Mutating a minibinder against immunity protein 22

The target is immunity protein 22 of a polymorphic toxin system from Bacillaceae.

Target sequence: MNTNELRVWAEMHNIEKETIDGFWYYIKSFEEEEGEPFFEGNIDKDKLELTLNGVGLFIDAWSKDSYFQFGFDYVISYLPVIYKGQNLGTYKMFFKLDGEIFDDTFSPF

Starting minibinder: HLTPSERLELAIAEVDAALRRGPDEERALQIVRRRFPDNHKVGATVSRKIRNAFFAIYRRNPNASKEEVADHVIGALRRLLGRIRAEEAAEAQ

The predicted pose of the binder on its target:
Amino acid sequence: MNTNELRVWAEMHNIEKETIDGFWYYIKSFEEEEGEPFFEGNIDKDKLELTLNGVGLFIDAWSKDSYFQFGFDYVISYLPVIYKGQNLGTYKMFFKLDGEIFDDTFSPF
Amino acid sequence: HLTPSERLELAIAEVDAALRRGPDEERALQIVRRRFPDNHKVGATVSRKIRNAFFAIYRRNPNASKEEVADHVIGALRRLLGRIRAEEAAEAQ
């Protein structure tokens, strides 16, 4: 799959919207479970800038002898979380090639 | 044939034992992937609980002991287990 085909795939599966919605769910889930804000410093969530930065196709099981996370190929979306010009970290969402969401994570900056 | 709650019970026992040997987040996530190979939605939720619990405990206490980490992670997973059991019971009616 070339990059033009990946762009079409990402548009067809609504990757940007799914990723942004997933970010808000991720934050809500944390705050409900832990009883504390996800971002320190009492940030104003209305001022977060959430723009999809990139989409990557990943071949996970390159070699059967190597460590792998999932054992199948997938797409990762990358959502930098920007607050007043500061990068707070990157939210990532993981999609099967049929568009099914199967994982997500946040990496602080 | 195991229900989602039965799979999670087994995963909790294995994660608990692993974390008490050392607070290795990636090993805990590997256990979840093995226990939930065909139930990706539940597996994703369990993995998120583990990641969030690790993030929270170390932010509160950078010197958390392996027992403190294990207790926090397992607490989050047991609360999730309770919710899944309630959903399964409601669907059985």

All the structures and effects on binding described here come from computation, and none has been measured.

The first step, R48K+R60N in the binder's third helix, is predicted to diminish binding relative to the starting design, our initial reference. R48 lies against the target's Y25 and Y26 and forms a salt bridge with its D104; lysine keeps the bridge and Y26 but lets go of Y25. R60 pairs with the target's E34 and E36 and hydrogen bonds to the E34 backbone, whereas the shorter, neutral asparagine manages only a hydrogen bond to E36. Either loss could matter, and this step cannot separate them. Neither mutation is kept.

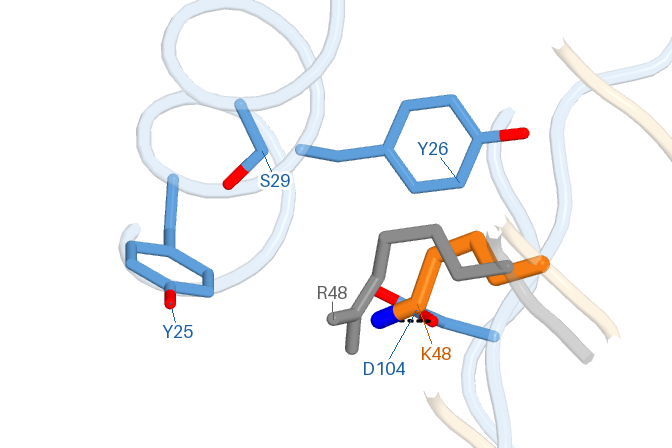
R48K near target residues Y25, Y26, S29 and D104, with the old side chain in gray, the new one in orange and the target's residues in blue. The close-ups each come from a single predicted structure, whose polar contacts are dashed; some don't hold up in repeat predictions, and the text doesn't count them.

R33Q+H40M, in helices 2 and 3 respectively, is expected to hurt. Glutamine at 33 still rests on the target's F70 but lacks the hydrogen bond that arginine donates to the backbone of target Q69. H40 sits against the target's F102, while methionine finds no lasting partner. Farther off, the binder's R60 loses its bond to the backbone of target E34. Both mutated sites give something up, so the blame cannot be assigned to one, and the reference stands.

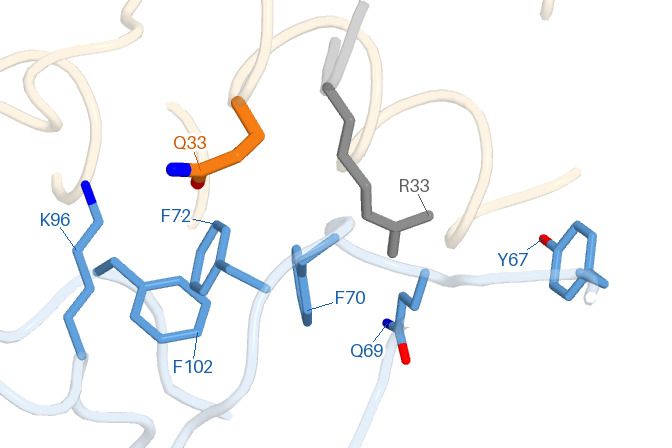
R33Q, shown with target residues Y67, Q69, F70, F72, K96 and F102.

With R48S alone, the modelled interface deteriorates. Serine can hydrogen bond to the target's D104, but it has no charge for a salt bridge and no longer lies against target Y25 and Y26. Arginine probably suits this spot because its long side chain can cover aromatic rings while its tip meets a carboxylate. R48 stays.

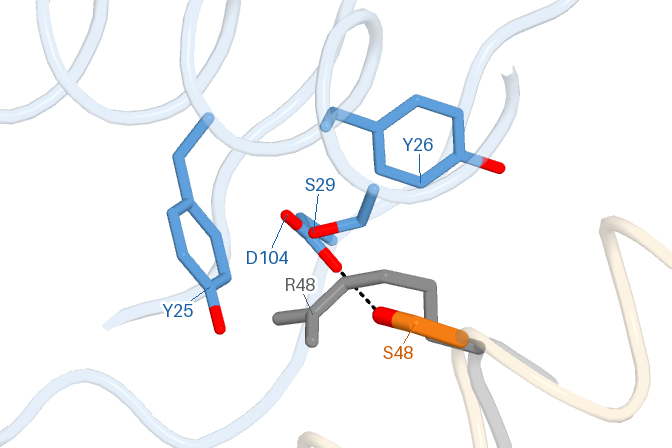
R48S beside the target's Y25, Y26, S29 and D104.

R33N is predicted to be deleterious. Where arginine bonds to the backbone of target Q69 and leans on the neighbouring F70, asparagine only grazes those residues. It seems too short to span the gap from helix 2 to this target loop, and the starting design remains the reference.

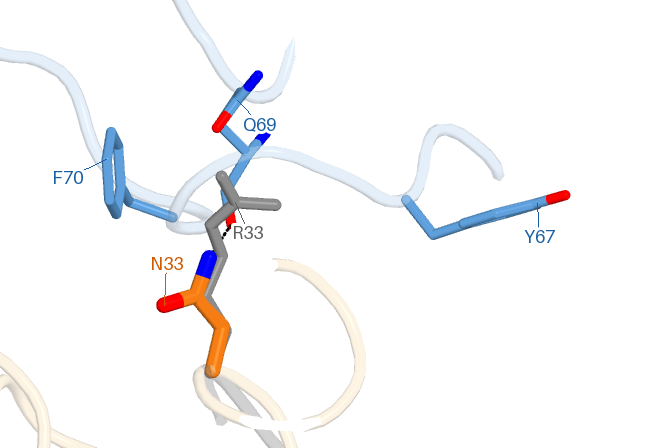
R33N with the target's Y67, Q69 and F70.

R7T, in helix 1, is expected to help. Neither arginine nor threonine makes a sustained contact with the target here, so the contacts do not explain the gain. An effect on the binder's own fold or overall charge is possible, but that is conjecture. The R7T design becomes the reference.

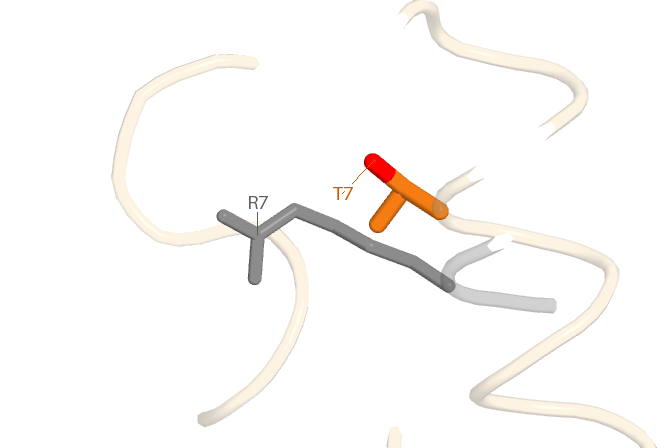
R7T on the binder, with no target residue near enough to be drawn.

R79M, in helix 4, is predicted to diminish binding sharply. R79 forms a salt bridge with the target's E33, and with methionine in its place the binder can no longer be positioned reliably on the target. Methionine is long and flexible but uncharged, which makes the lost charge pairing a reasonable suspect, although there are no trustworthy new contacts to check this against. The mutation is dropped.

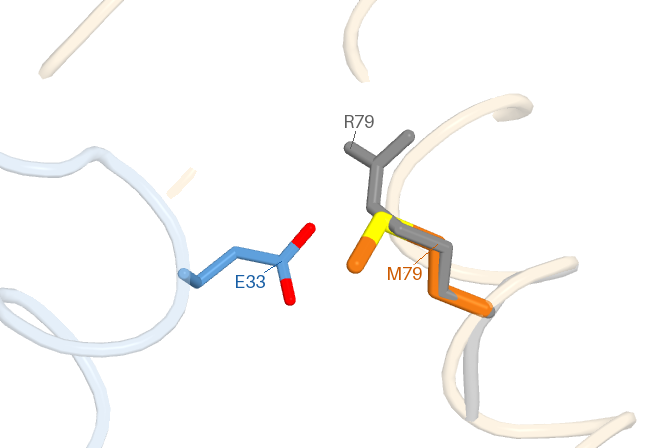
R79M near target E33, with the variant laid onto the earlier design's pose.

The R51V variant, mutated in helix 3, is expected to be a much weaker binder. R51 works along a target strand, pairing with D103, hydrogen bonding to the backbone of D104, and both bonding to and lying against T105. The valine variant yields no dependable model of the complex. A short, nonpolar side chain could not make those polar contacts, and branching at the beta carbon is unfavorable in a helix, so both may contribute. The reference keeps R51.

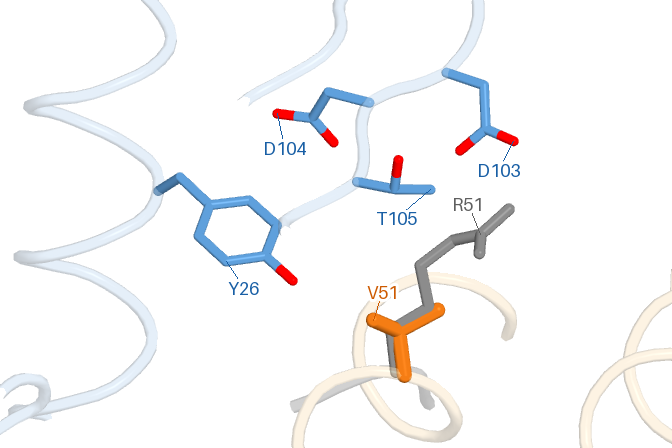
R51V with target residues Y26, D103, D104 and T105.

With P37R+N52F, the modelled interface improves. Position 37 is in a binder loop and has no persistent target contact as either proline or arginine. At 52, in helix 3, asparagine already touches the target's Y26 and F30, and phenylalanine keeps these while extending to S29. Nearby, the binder's K49 settles against target E33 as the binder's A76 eases away from it. An aromatic ring is a natural partner for this aromatic patch and is the more obvious explanation, but the mutations arrive together and neither can be given the credit. Both join R7T in the new reference.

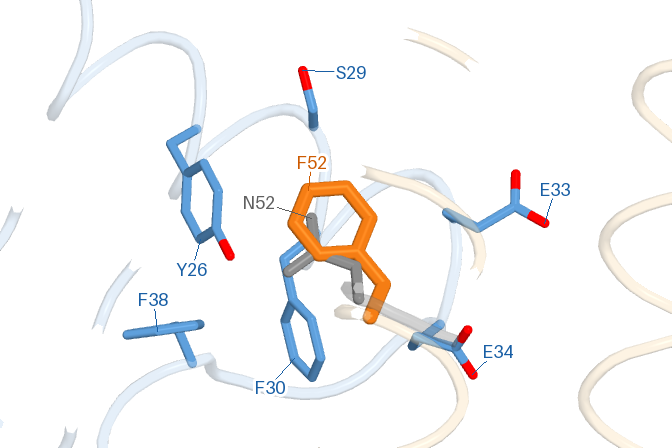
N52F among the target's Y26, S29, F30, E33, E34 and F38.

F55Y, one turn farther along helix 3, is predicted to be neutral. F55 nestles against the target's F30, F38 and P108. Tyrosine holds on to F30 and F38, loses P108 and adds a hydrogen bond to the F38 backbone. The new bond brings no evident benefit, perhaps because a hydroxyl must give up water to make it. The mutation is not taken forward.

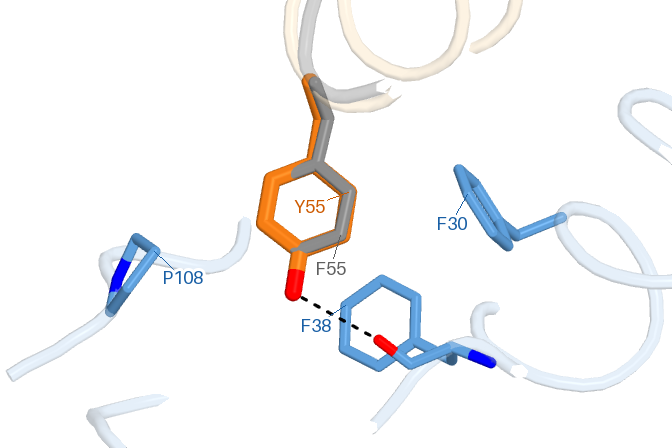
F55Y next to target residues F30, F38 and P108.

F55L leaves predicted binding about where it is. Leucine also meets the target's F30 and F38 without reaching P108. Taken with the tyrosine result, this suggests that position 55 needs hydrophobic bulk against those rings and need not be aromatic itself. The reference retains phenylalanine.

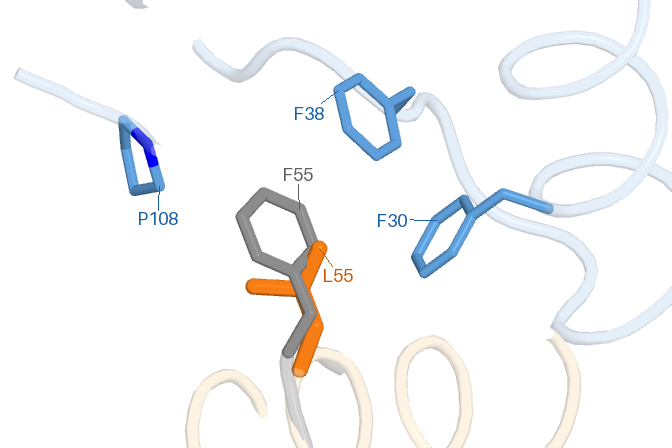
F55L with the target's F30, F38 and P108.

R51E+A76M is expected to hurt. Glutamate at 51 hydrogen bonds to the target's Y26 and T105 and still rests on T105, but the salt bridge to target D103 and the bond to the D104 backbone are gone. In helix 4, methionine at 76 makes fuller contact with target E33, which alanine only brushes. A negative charge beside the target's aspartates is a plausible cause of the setback, though the methionine's share is unknown. Both mutations are left behind.

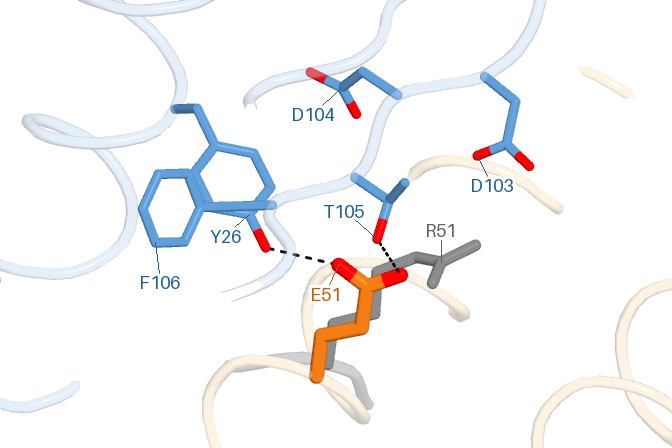
R51E alongside target residues Y26, D103, D104, T105 and F106.

R51N on its own is predicted to be deleterious. Asparagine stays against the target's T105 and finds hydrogen bonds to its Y26 and the backbone of its F106, but gives up D103 and D104. Contacts shift elsewhere too: the binder's K49 gains a salt bridge to target E34, for instance, while the binder's R48 comes off target Y26. The new bonds apparently do not make up for what is lost, and the reference is unchanged.

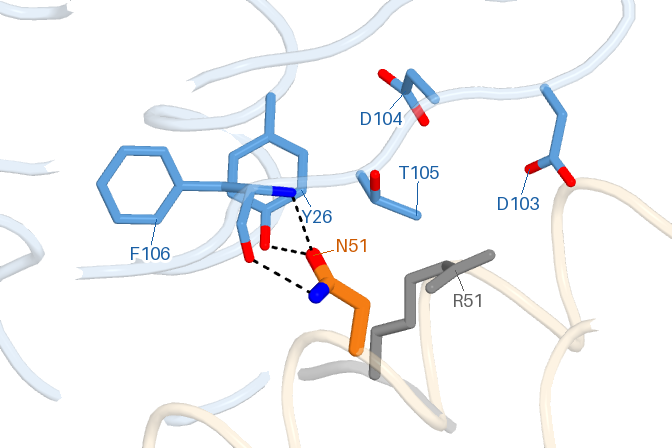
R51N with the target's Y26, D103, D104, T105 and F106.

For H40N+R51Y, the prediction is little change in binding. In the current reference H40 lies against the target's F72 and K96 and hydrogen bonds to K96; asparagine touches target F102 instead. Tyrosine at 51 stretches across the target's D103 and T105 and hydrogen bonds to D103. Unlike glutamate and asparagine at this position, it preserves a link to D103, so reaching that residue may matter more than carrying a positive charge. The two mutations could also be offsetting each other. Neither is adopted.

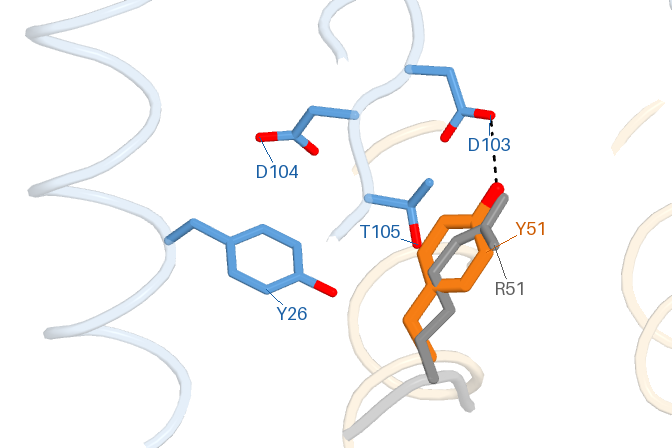
R51Y near target residues Y26, D103, D104 and T105.

With A56Y in helix 3, the modelled interface deteriorates badly. Alanine fits against the target's F30 and E34, and tyrosine keeps both while adding packing and a hydrogen bond with target E36. Locally that looks like a gain, but target E34 loses its salt bridge and backbone hydrogen bond with the binder's R60, as well as its hydrogen bond with the binder's H72. The large ring probably crowds out a polar network for which alanine leaves room. A56 stays.

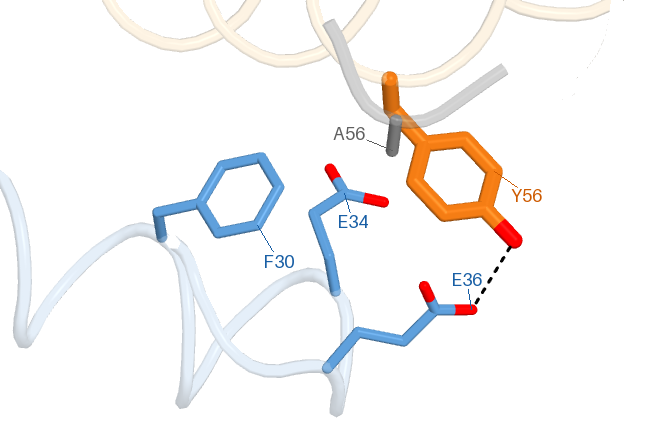
A56Y beside the target's F30, E34 and E36.

F52W is expected to give a far weaker binder. Tryptophan retains phenylalanine's contacts with the target's Y26, S29 and F30, reaches its E33 and hydrogen bonds to Y26, so nothing in the contacts accounts for the drop. The larger indole may simply fit the site with strain. A longer list of contacts is no guarantee of a better design, and F52 is retained.

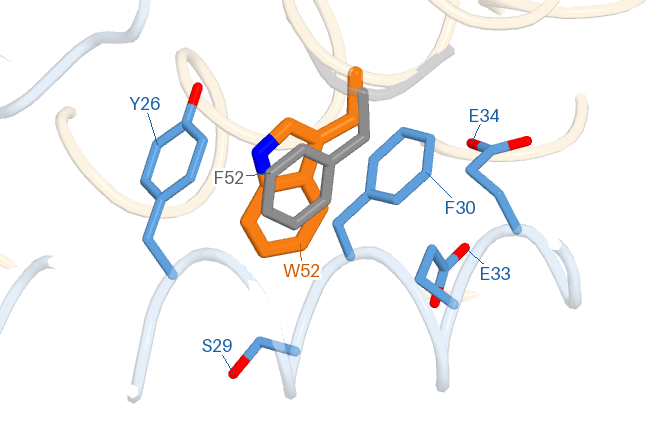
F52W among target residues Y26, S29, F30, E33 and E34.

H40Q is predicted to diminish binding. Glutamine reproduces histidine's hydrogen bond to the target's K96 but not its packing against target F72 and K96. This suggests that the packing supplied by the flat imidazole ring is useful beyond the hydrogen bond. The reference keeps its histidine.

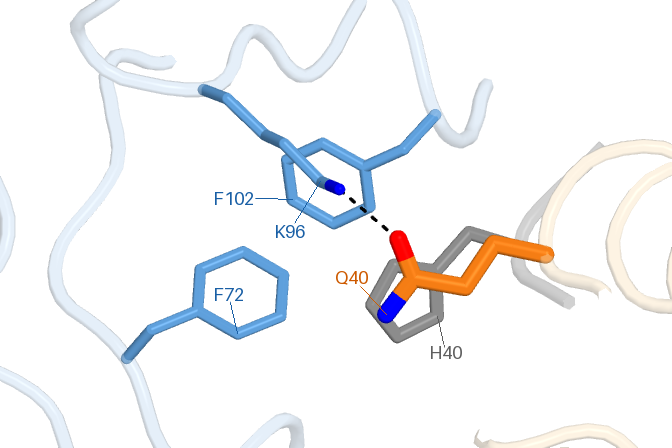
H40Q with the target's F72, K96 and F102.

R33T is expected to hurt a great deal. In this reference R33 simply leans on the target's F70, and threonine touches both F70 and the adjacent Q69, so the local contacts explain little. The losses appear across the interface, where the binder's R60 and H72 lose hydrogen bonds to target E34 and the binder's K49 no longer lies against target E33. A short, beta-branched residue may disturb helix 2 or alter how the binder sits. As with glutamine and asparagine here, the replacement is discarded.

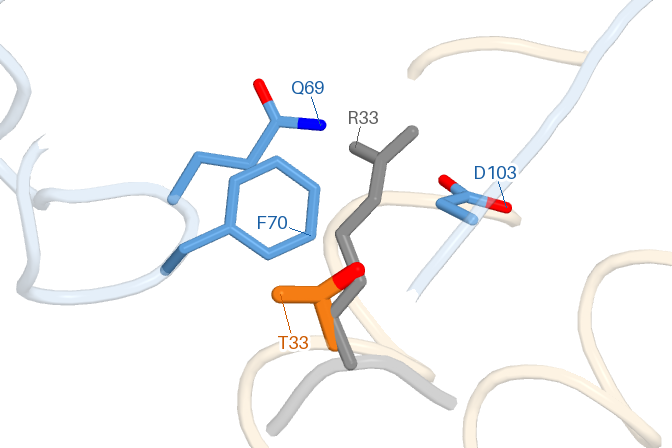
R33T near target residues Q69, F70 and D103.

K49R, in helix 3, is predicted to boost binding. Lysine and arginine both lie against the target's E33 and form a salt bridge with it, so the contacts show no reason for the difference. The flat guanidinium group may fit the glutamate a little differently from lysine's amine. K49R is carried forward into the reference.

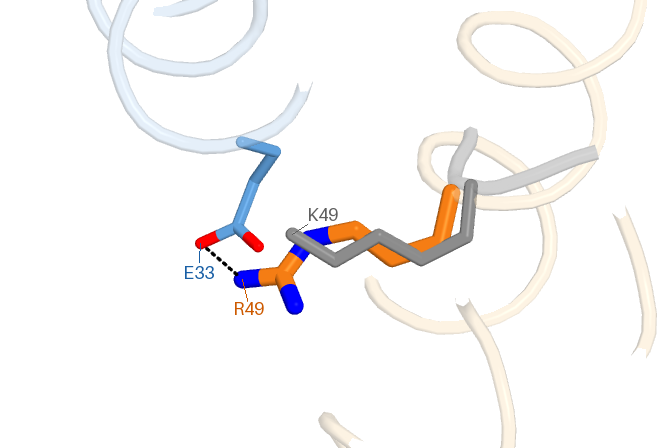
K49R next to the target's E33.

Against that new reference, R49N is predicted to be neutral. Asparagine remains in contact with target E33 but forms no salt bridge. The charge at 49 therefore looks dispensable, possibly because the binder's R83 also pairs with that glutamate, and a better salt bridge becomes a doubtful explanation for arginine's advantage over lysine. R49 stays.

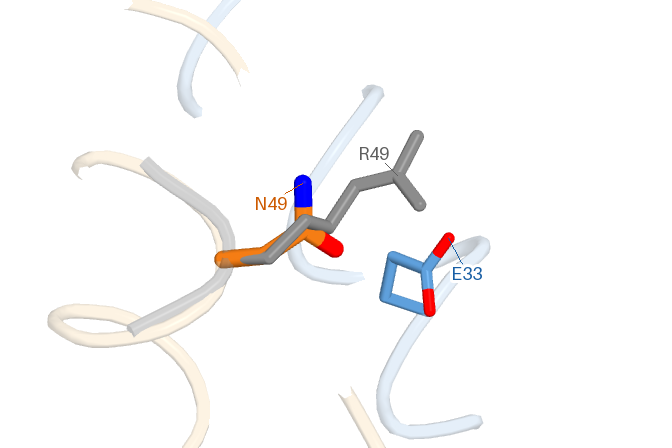
R49N with target residue E33.

The best design overall is thus R7T+P37R+K49R+N52F. It is expected to be a much stronger binder than the starting design, and its interface is modelled with confidence.

Final sequence: HLTPSETLELAIAEVDAALRRGPDEERALQIVRRRFRDNHKVGATVSRRIRFAFFAIYRRNPNASKEEVADHVIGALRRLLGRIRAEEAAEAQ

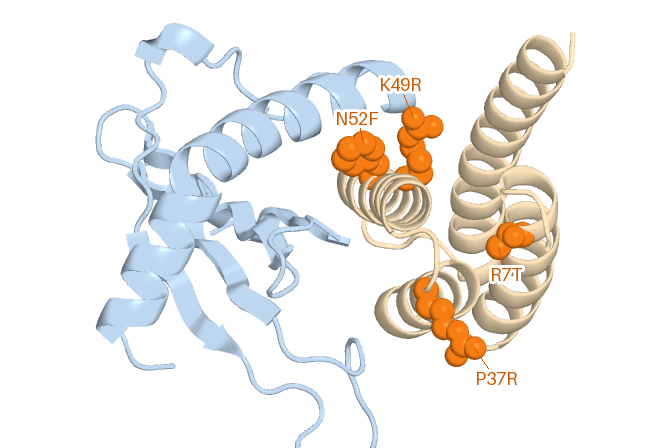
The whole final complex, with the target in pale blue, the binder in pale orange and the side chains that differ from the start as orange spheres.

The predictions favor a binder that lays a helix across the target's aromatic patch of Y26, F30 and F38, with hydrophobic side chains in the middle and long, mostly basic ones reaching the acidic residues around it. Helix 3 carries most of this interface, and size matters at its centre. Binder position 52 does best with phenylalanine, which came in alongside P37R, and poorly with tryptophan. Position 55 accepts phenylalanine, tyrosine or leucine about equally. Position 56 is better as a small alanine than as tyrosine, probably because the target's E34 then keeps its polar partners.

Around that centre, the models favor arginine at binder position 48, covering the target's Y25 and Y26 and pairing with its D104, and at 51, reaching the target's D103 and T105. Tyrosine may be an alternative at 51, although it appears only together with H40N. The binder's R59 and R60 meet the acidic target loop around E36, but R59 is never mutated and R60 only in a pair, so their case rests mainly on contacts. R79 is worth keeping given the methionine result, even though its salt bridge to target E33 is not among the final contacts. Binder position 49 is more forgiving, with arginine preferred to lysine and asparagine doing about as well as arginine. Toward the target's F70 and F72, the predictions prefer a long arginine at binder position 33 and a histidine ring at 40, and away from the interface they prefer threonine to arginine at 7 for no visible reason.

What the predictions disfavor is putting short side chains at binder positions 33, 48 or 51, removing the charge at 79, overfilling 52 or 56, and probably placing an acid opposite the target's aspartates.